The starting design is an antibody Fv modelled against UPF0235 protein DMENIID0002_01370. All the structures here are predicted, and every verdict on binding is computed from their interfaces rather than measured.

Target: MQYMSKIFNYNPNKKLAIIALKVKANAKTNKIGEFVIINNQYHLKLSIKAVPKDGKANDAIVNFLSKEWKICKNNFEIILGHTNILKLLAIKNIELDYLNLHLKHYIHKIEV

Starting design: VH: QITLKESGPTLVKPTQTLTLTCTFSGFSVDDEGVVISWIRQPPGKALEWLASIEDKDSKHYNPSLKSRLTVTKDTSKNQVVLTMTNMDPVDTATYYCARFTIPLDAYWGQGTLVTVSS VL: DIQMTQSPSSLSTSVGDRVTITCRASQDINVLLAWYQQKPGKAPKLLIHDAEWLQSGVASRFSGSGSGTDFTFTISSLQPEDVATYFCQQLKSDPWTFGQGTKLEIK

Co-folded model of the target and the binder:
Amino acid sequence: MQYMSKIFNYNPNKKLAIIALKVKANAKTNKIGEFVIINNQYHLKLSIKAVPKDGKANDAIVNFLSKEWKICKNNFEIILGHTNILKLLAIKNIELDYLNLHLKHYIHKIEV
Amino acid sequence: QITLKESGPTLVKPTQTLTLTCTFSGFSVDDEGVVISWIRQPPGKALEWLASIEDKDSKHYNPSLKSRLTVTKDTSKNQVVLTMTNMDPVDTATYYCARFTIPLDAYWGQGTLVTVSS
Amino acid sequence: DIQMTQSPSSLSTSVGDRVTITCRASQDINVLLAWYQQKPGKAPKLLIHDAEWLQSGVASRFSGSGSGTDFTFTISSLQPEDVATYFCQQLKSDPWTFGQGTKLEIK
Repeated sequence: MQYMSKIFNYNPNKKLAIIALKVKANAKTNKIGEFVIINNQYHLKLSIKAVPKDGKANDAIVNFLSKEWKICKNNFEIILGHTNILKLLAIKNIELDYLNLHLKHYIHKIEV
Repeated sequence: QITLKESGPTLVKPTQTLTLTCTFSGFSVDDEGVVISWIRQPPGKALEWLASIEDKDSKHYNPSLKSRLTVTKDTSKNQVVLTMTNMDPVDTATYYCARFTIPLDAYWGQGTLVTVSS
Repeated sequence: DIQMTQSPSSLSTSVGDRVTITCRASQDINVLLAWYQQKPGKAPKLLIHDAEWLQSGVASRFSGSGSGTDFTFTISSLQPEDVATYFCQQLKSDPWTFGQGTKLEIK
């Protein structure tokens, strides 16, 4: 879907998606929130129980999303946002329609 | 409209301390995920990253210059200040401040040429 | 530190020609590479982020590709206004480092 590509980056030739996240660590529960606009760019809000120590929060994000979206853990990588609550998530070997099936649930009706 | 403007002296003598101020318009220096960076470019040479300060005041310095650099933020004035000690003629460069975000978007100031000479 | 090596250092070609510039990183940087255009006396202008994603308002003749260590920047049909220095930046790790630049001129 063309307008979903404005919310995240997808390369169909590489089957690679790049999704920006806003992560709240030390949360009471693991939860996927809605997309929000920060700095004129979409970020998926995410709550993670793990502490915000190097590696632990990132591992928890990948484990949680792998289970929620039924995507192999090895397809995920946090590629940017080492010490920041804003992060970039890469997902390789992913079909756009499959990813959109999950992501559409996190969108309020946004202008198109 | 997002803008950044560098201000400070254009001529500095060897051993003196350089102080540069970056003043922002169109955003707050405390906006989430905003990283303000100082980057310099010696005449005819590659850009060199100096320091960054994040929205939550985490600071990062180029290790090769770390002992000479201090970056600070003044939220009330919407400014970031770079201090660089013990200036030398090899430090002659155009100094830029820039705003970076995640995902990457980048806004640069116009730059200010700082000449270090006797 | 991650070293960025650009090639070629300068290039002179004709309007309408295809231009190709490469950057090589000394370590794997995934897709965390940006391409900039810089005209004399001006600040750098971001053209491409995350190796291949064109900034809003940037002409479609500019493109990027690559991942890992080898990256390519292309101008599909050179225009007179494209005379500038082009360089890459890695954003994987501190210190952020830049390529030396490629000075592009028209014959």

Numbering runs sequentially along each chain. Antibody residues are marked VH or VL, and all others belong to the target.

CDR-H3 sits against the target's strands. VH Ile102 nestles among Leu80, Leu86, Lys87 and Leu88 and makes a backbone hydrogen bond to His43, while VH Pro103 rests on Ala20, Gln41 and Leu88. In CDR-H1, VH Glu32 forms a salt bridge with Lys22. CDR-L1 covers Ile18, Ile79 and Leu80, and CDR-L2 lies along Asn9, Tyr10 and Asn11. This design is the initial incumbent, the best so far, on which each mutant is built.

Compare VH V35E + VL N30G with the incumbent: which is predicted to bind more tightly?

Result: The incumbent, by far. The mutant has no reliable pose, so its contacts cannot be read. Glycine removes the VL Asn30 side chain, which hydrogen-bonds to Glu77 and touches Ile79. VH Val35 has no consistent target contact, but a charge there might disturb the antibody's own packing. Either change could be responsible.

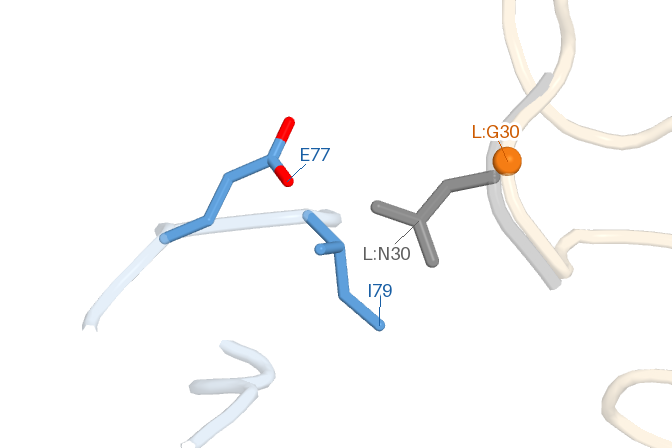
VL N30G beside Glu77 and Ile79, with the old side chain in gray, the new residue in orange and the target's residues in blue. Only one of the repeated predictions is pictured each time, with dashes for its possible hydrogen bonds; the text counts only contacts that most of the models share.

For VL W53N, which way does predicted binding move?

Result: Neither way appreciably, and the incumbent stays. Tryptophan lies against Asn9 and Tyr10, whereas asparagine only grazes Asn9. VL Glu52 also loses its packing against Asn11, but VH Asp55 gains a hydrogen bond to Asn84, which may offset the losses.

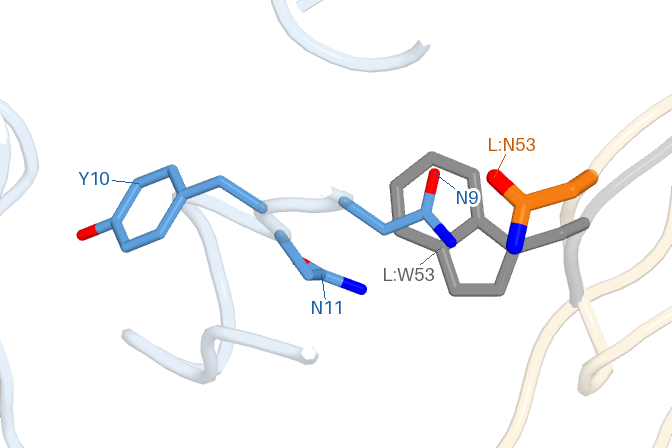
VL W53N with Asn9, Tyr10 and Asn11 of the target.

Is VH E54K + VH R99M predicted to improve on the incumbent?

Result: No, it is a step backward. Methionine cannot replace the hydrogen bond from VH Arg99 to Asn39, and VH Glu32 loses its backbone bond to the same residue. VH position 54 goes from brushing Asn84 to no lasting contact. A looser hold on Asn39 is a plausible cause, though the charge reversal may contribute.

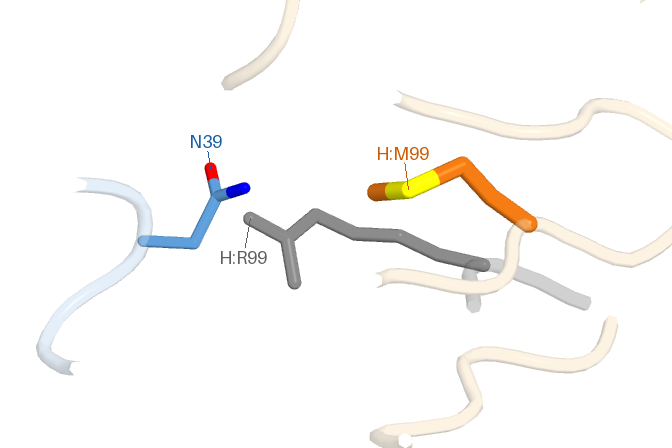
VH R99M near the target's Asn39.

How does VH D55N fare in the prediction?

Result: It fares better and becomes the incumbent. The aspartate only skims Asn84, and the asparagine has no regular contact at all, but neighbouring VH Glu54 now hydrogen-bonds to Asn84. The benefit may be indirect: removing a negative charge from an acidic stretch could help the loop settle.

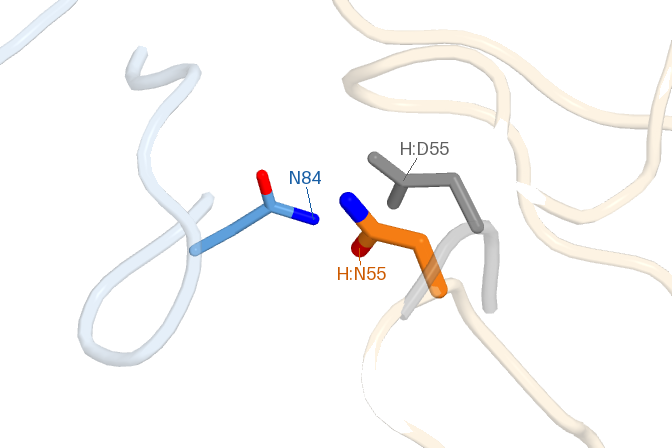
VH D55N near the target's Asn84.

Which is expected to bind more tightly, VH P103Q + VL W53H or the incumbent?

Result: The incumbent, by a wide margin. Glutamine still reaches Gln41 and Leu88 but gives up proline's contact with Ala20, and the backbone bond from VH Ile102 to His43 disappears. Histidine keeps Asn9 and loses Tyr10, while VL Asp50 gains a hydrogen bond to Asn9. Proline's rigid ring probably helps shape CDR-H3, although this pair does not isolate it.

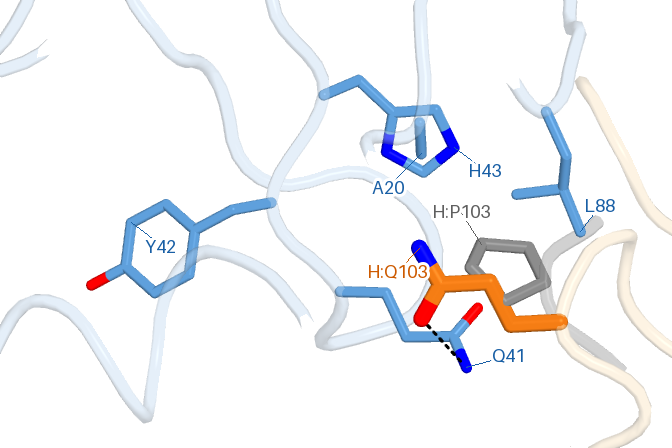
VH P103Q among the target's Ala20, Gln41, His43 and Leu88.

In which direction, if any, does VL E52Q + VL W53M shift modelled binding?

Result: Upward, and both changes join VH D55N in the incumbent. Glutamine gives up glutamate's salt bridge to Lys14, keeps Asn11, and adds hydrogen bonds to Asn9 and the Tyr10 backbone. Its amide can donate as well as accept hydrogen bonds, which seems to suit this polar strand. Methionine touches Asn9 but not Tyr10, and VL Asp50 gains a backbone bond to Asn9. Together these apparently outweigh lost hydrogen bonds to Asn84, Glu77 and Lys14.

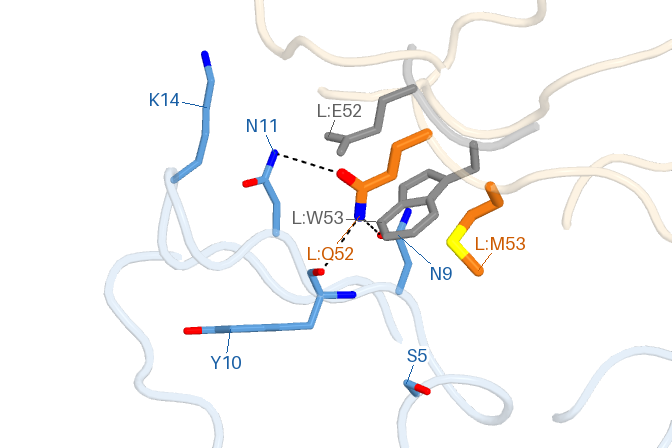
VL E52Q + VL W53M alongside the target's Asn9, Tyr10, Asn11 and Lys14.

Is VH I102P a predicted improvement?

Result: No, it is a large step backward. Proline merely brushes Leu80, giving up isoleucine's packing and its backbone bond to His43. VH Pro103 also comes away from Ala20 and Gln41, although VH Leu104 now meets Gln41. Proline lacks a backbone NH and constrains the loop, so both bonding and hydrophobic fit probably suffer.

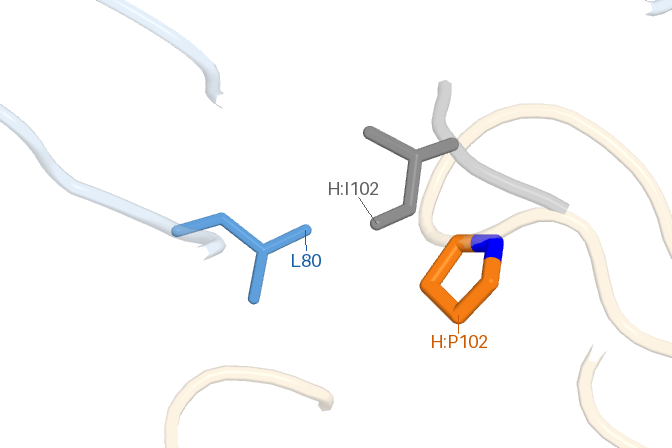
VH I102P near the target's Leu80, with the old binder laid onto the new pose.

How does the reversal VL Q52E fare in the model?

Result: It fares worse. Glutamate keeps the hydrogen bond to Asn11 and restores the Lys14 salt bridge, and the bonds elsewhere to Asn84, Glu77 and Lys14 return. However, glutamine's bonds to Asn9 and Tyr10 go, as does the link from VL Asp50 to Asn9. With VL Met53 next door, engaging this strand appears more valuable than pairing charges.

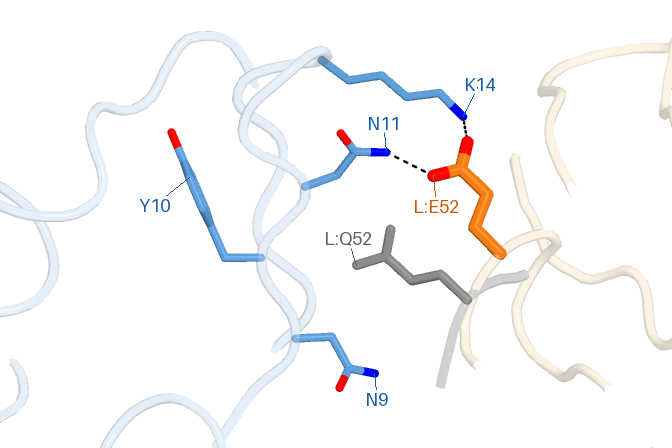
VL Q52E with the target's Asn9, Tyr10, Asn11 and Lys14.

Set VH K56E + VL M53W against the incumbent: which has the tighter predicted binding?

Result: The incumbent does. VH Lys56 has no stable target contact, and glutamate there hardly reaches Ile85. Tryptophan touches Asn9 as methionine does, but VL Gln52 loses its Asn9 packing and Tyr10 bond, and VL Asp50 loses its Asn9 bond. The bulky ring may unsettle its neighbours, though this pair alone cannot assign the blame.

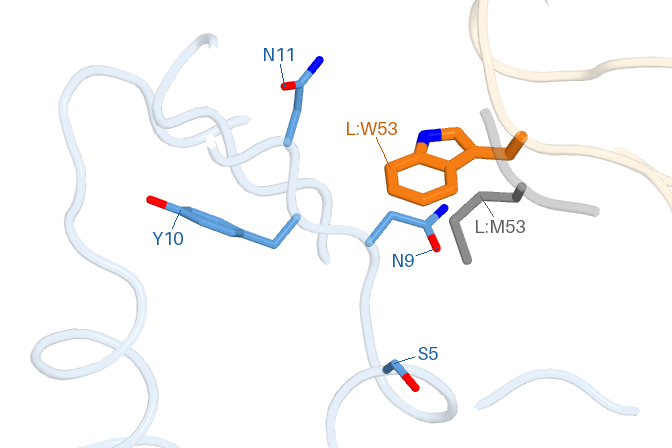
VL M53W beside the target's Ser5, Asn9, Tyr10 and Asn11.

For VH G33E + VH V34T, which way does computed binding go?

Result: Sharply downward. In the incumbent, VH Gly33 lightly touches Asn84 and Leu86, and VH Val34 grazes Asn39. The mutant cannot be placed with confidence, so there are no new contacts to explain the drop. Glutamate might crowd the interface, or threonine might alter the loop's packing.

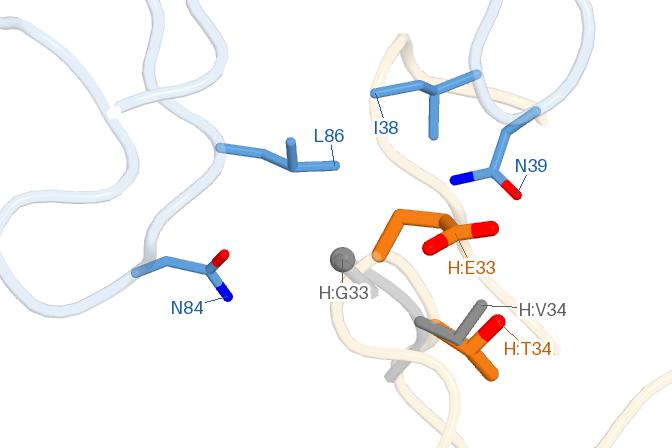
VH G33E + VH V34T laid onto the earlier design's pose, near the target's Ile38, Asn39, Asn84 and Leu86.

Is VH E32D + VL L91I expected to beat the incumbent?

Result: No, it falls far behind. VH Glu32 normally engages Lys22, Asn39 and Ile85, while VL Leu91 just reaches Leu80. The mutant's pose is too uncertain to say what survives. Aspartate's shorter reach and isoleucine's branching near the backbone are both possible causes.

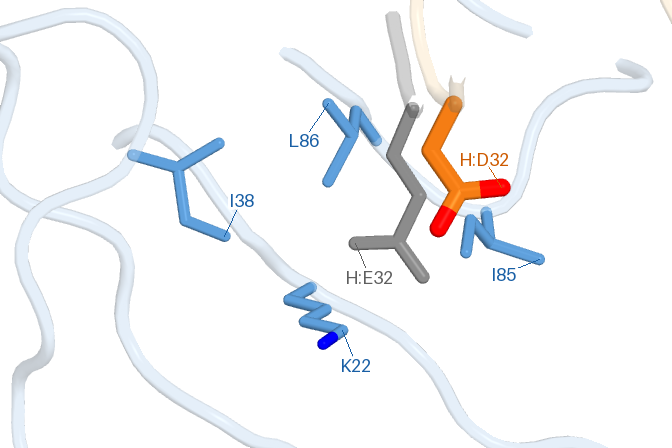
VH E32D with the target's Lys22, Ile38, Ile85 and Leu86.

How is VH E32D + VH L104K predicted to fare?

Result: It fares worse. Aspartate keeps the backbone bond to Asn39 and lies against Ile85 and Leu86, but the Lys22 salt bridge is gone, presumably because the side chain is too short. VH position 104 trades a glancing contact with Gln41 for one with Leu80, and VH Ile102 loses Leu88. A lysine so near the hydrophobic patch may share the blame.

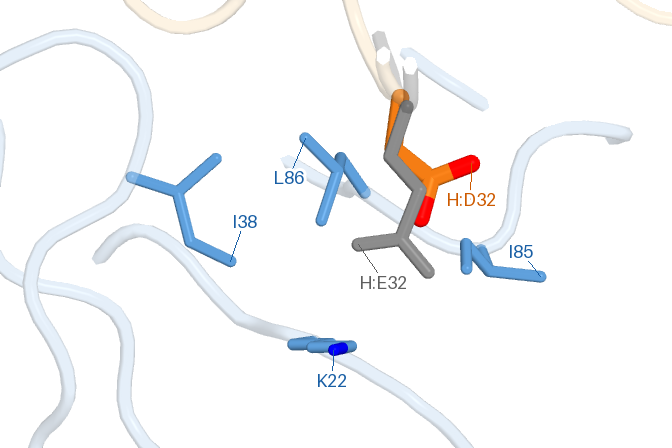
VH E32D near the target's Lys22, Ile85 and Leu86.

Which binds more tightly in the model, VL M53W alone or the incumbent?

Result: The incumbent. Tryptophan adds contact with Tyr10, and VL Asn30 regains its bond to Glu77, but VL Gln52 and VL Asp50 both lose their hydrogen bonds to Asn9. In this setting, flexible methionine seems to accommodate those polar neighbours better.

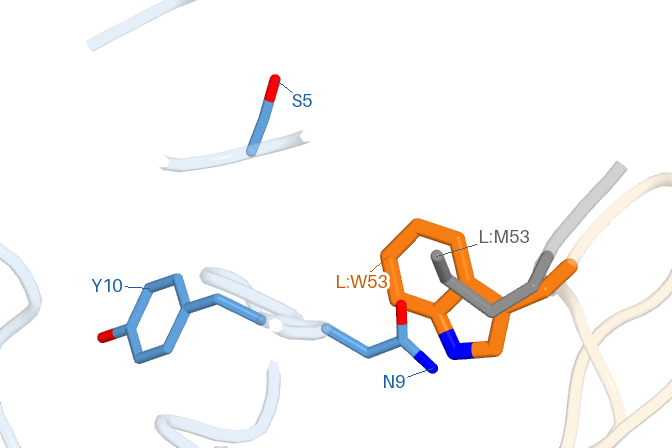
VL M53W with the target's Ser5, Asn9 and Tyr10.

Does VH K56E alone move predicted binding up or down?

Result: There is no clear shift, so the incumbent stays. Neither lysine nor glutamate holds a contact with the target here. This points to tryptophan as the costly half of VH K56E + VL M53W.

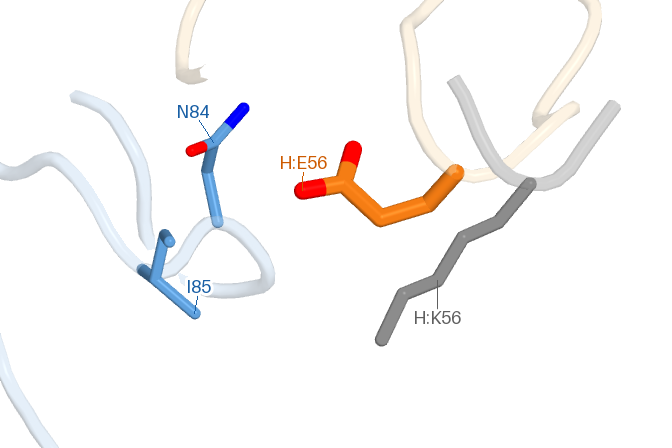
VH K56E with the target's Asn84 and Ile85.

Is VL L32A + VL M53W predicted to be an improvement?

Result: Yes, and it becomes the incumbent. Alanine only skims Ile79 and Leu80, where leucine presses against them. Tryptophan again covers Asn9 and Tyr10, and the neighbouring hydrogen bonds to Asn9 again go. Meanwhile VL Val31 moves from Ile18 to Leu16, VL Asn30 bonds to Glu77, and VH Gly33 gains a backbone bond to Asn84. Since VL M53W alone is unfavourable, the gain points to alanine, whose small size may let the whole Fv seat differently.

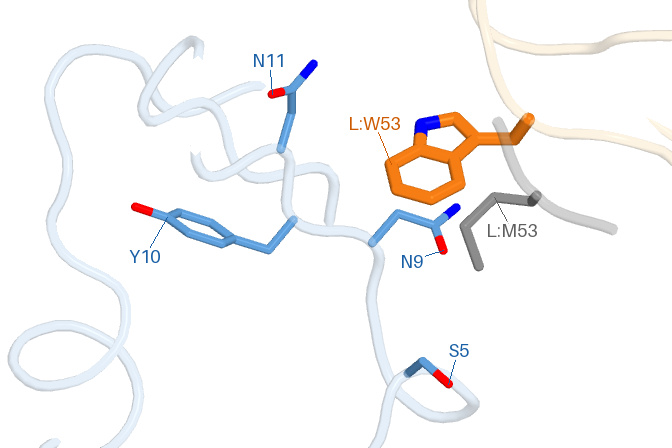
VL M53W alongside the target's Ser5, Asn9, Tyr10 and Asn11.

How does VH G33I + VH H60N fare against the incumbent in the prediction?

Result: It fares worse. Isoleucine finds Ile85 and Leu86 but loses glycine's backbone bond to Asn84, and adjacent VH Glu32 lets go of Lys22, Asn39 and Ile85. VH His60 touches and hydrogen-bonds to Thr83, which asparagine scarcely reaches. New contacts from VH Glu54 to Asn84 and VL Val31 to Ile18 do not compensate. Added bulk may displace CDR-H1, but the loss at Thr83 could matter too.

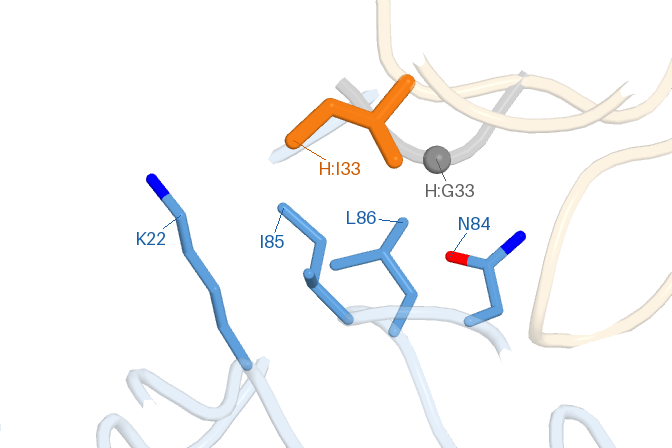
VH G33I among the target's Lys22, Asn84, Ile85 and Leu86.

The best design overall carries VH D55N + VL L32A + VL E52Q, with the original tryptophan back at VL position 53. It is predicted to bind far better than the starting design, and its interface is modelled with confidence.

Best design: VH: QITLKESGPTLVKPTQTLTLTCTFSGFSVDDEGVVISWIRQPPGKALEWLASIENKDSKHYNPSLKSRLTVTKDTSKNQVVLTMTNMDPVDTATYYCARFTIPLDAYWGQGTLVTVSS VL: DIQMTQSPSSLSTSVGDRVTITCRASQDINVALAWYQQKPGKAPKLLIHDAQWLQSGVASRFSGSGSGTDFTFTISSLQPEDVATYFCQQLKSDPWTFGQGTKLEIK

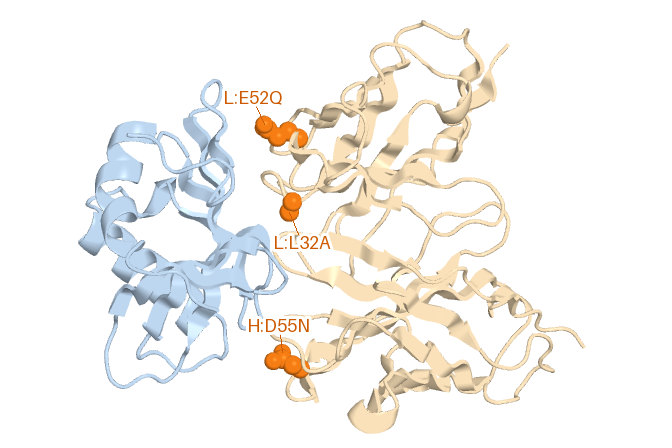
The whole final complex, with the target in pale blue, the binder in pale orange and the side chains that differ from the start as orange spheres.

The predictions favour a binder anchored by a hydrophobic CDR-H3. VH Ile102 fits the patch around Leu80, Leu86 and Leu88 while its backbone bonds to His43, and VH Pro103 covers Ala20 and Gln41. Around that anchor, they favour a long acidic side chain at VH 32 to reach Lys22, glycine at VH 33, and histidine at VH 60 against Thr83. The evidence for these, and for VH Pro103, comes from paired changes.

Neutral amides are preferred to acids at VH 55 and at VL 52, where glutamine meets the polar strand around Asn11. VL Asn30 and VL Lys92 supply partners for Glu77. At VL 32, small alanine beats leucine when VL Trp53 is present. At VL 53, methionine beats tryptophan alongside VL Leu32 and VL Gln52, but it is untested with the alanine.

Above all, the predictions argue against proline at VH 102. More tentatively, they argue against replacing VH Pro103, shortening VH Glu32, adding bulk at VH 33, or introducing charge at VH 35 or VH 104.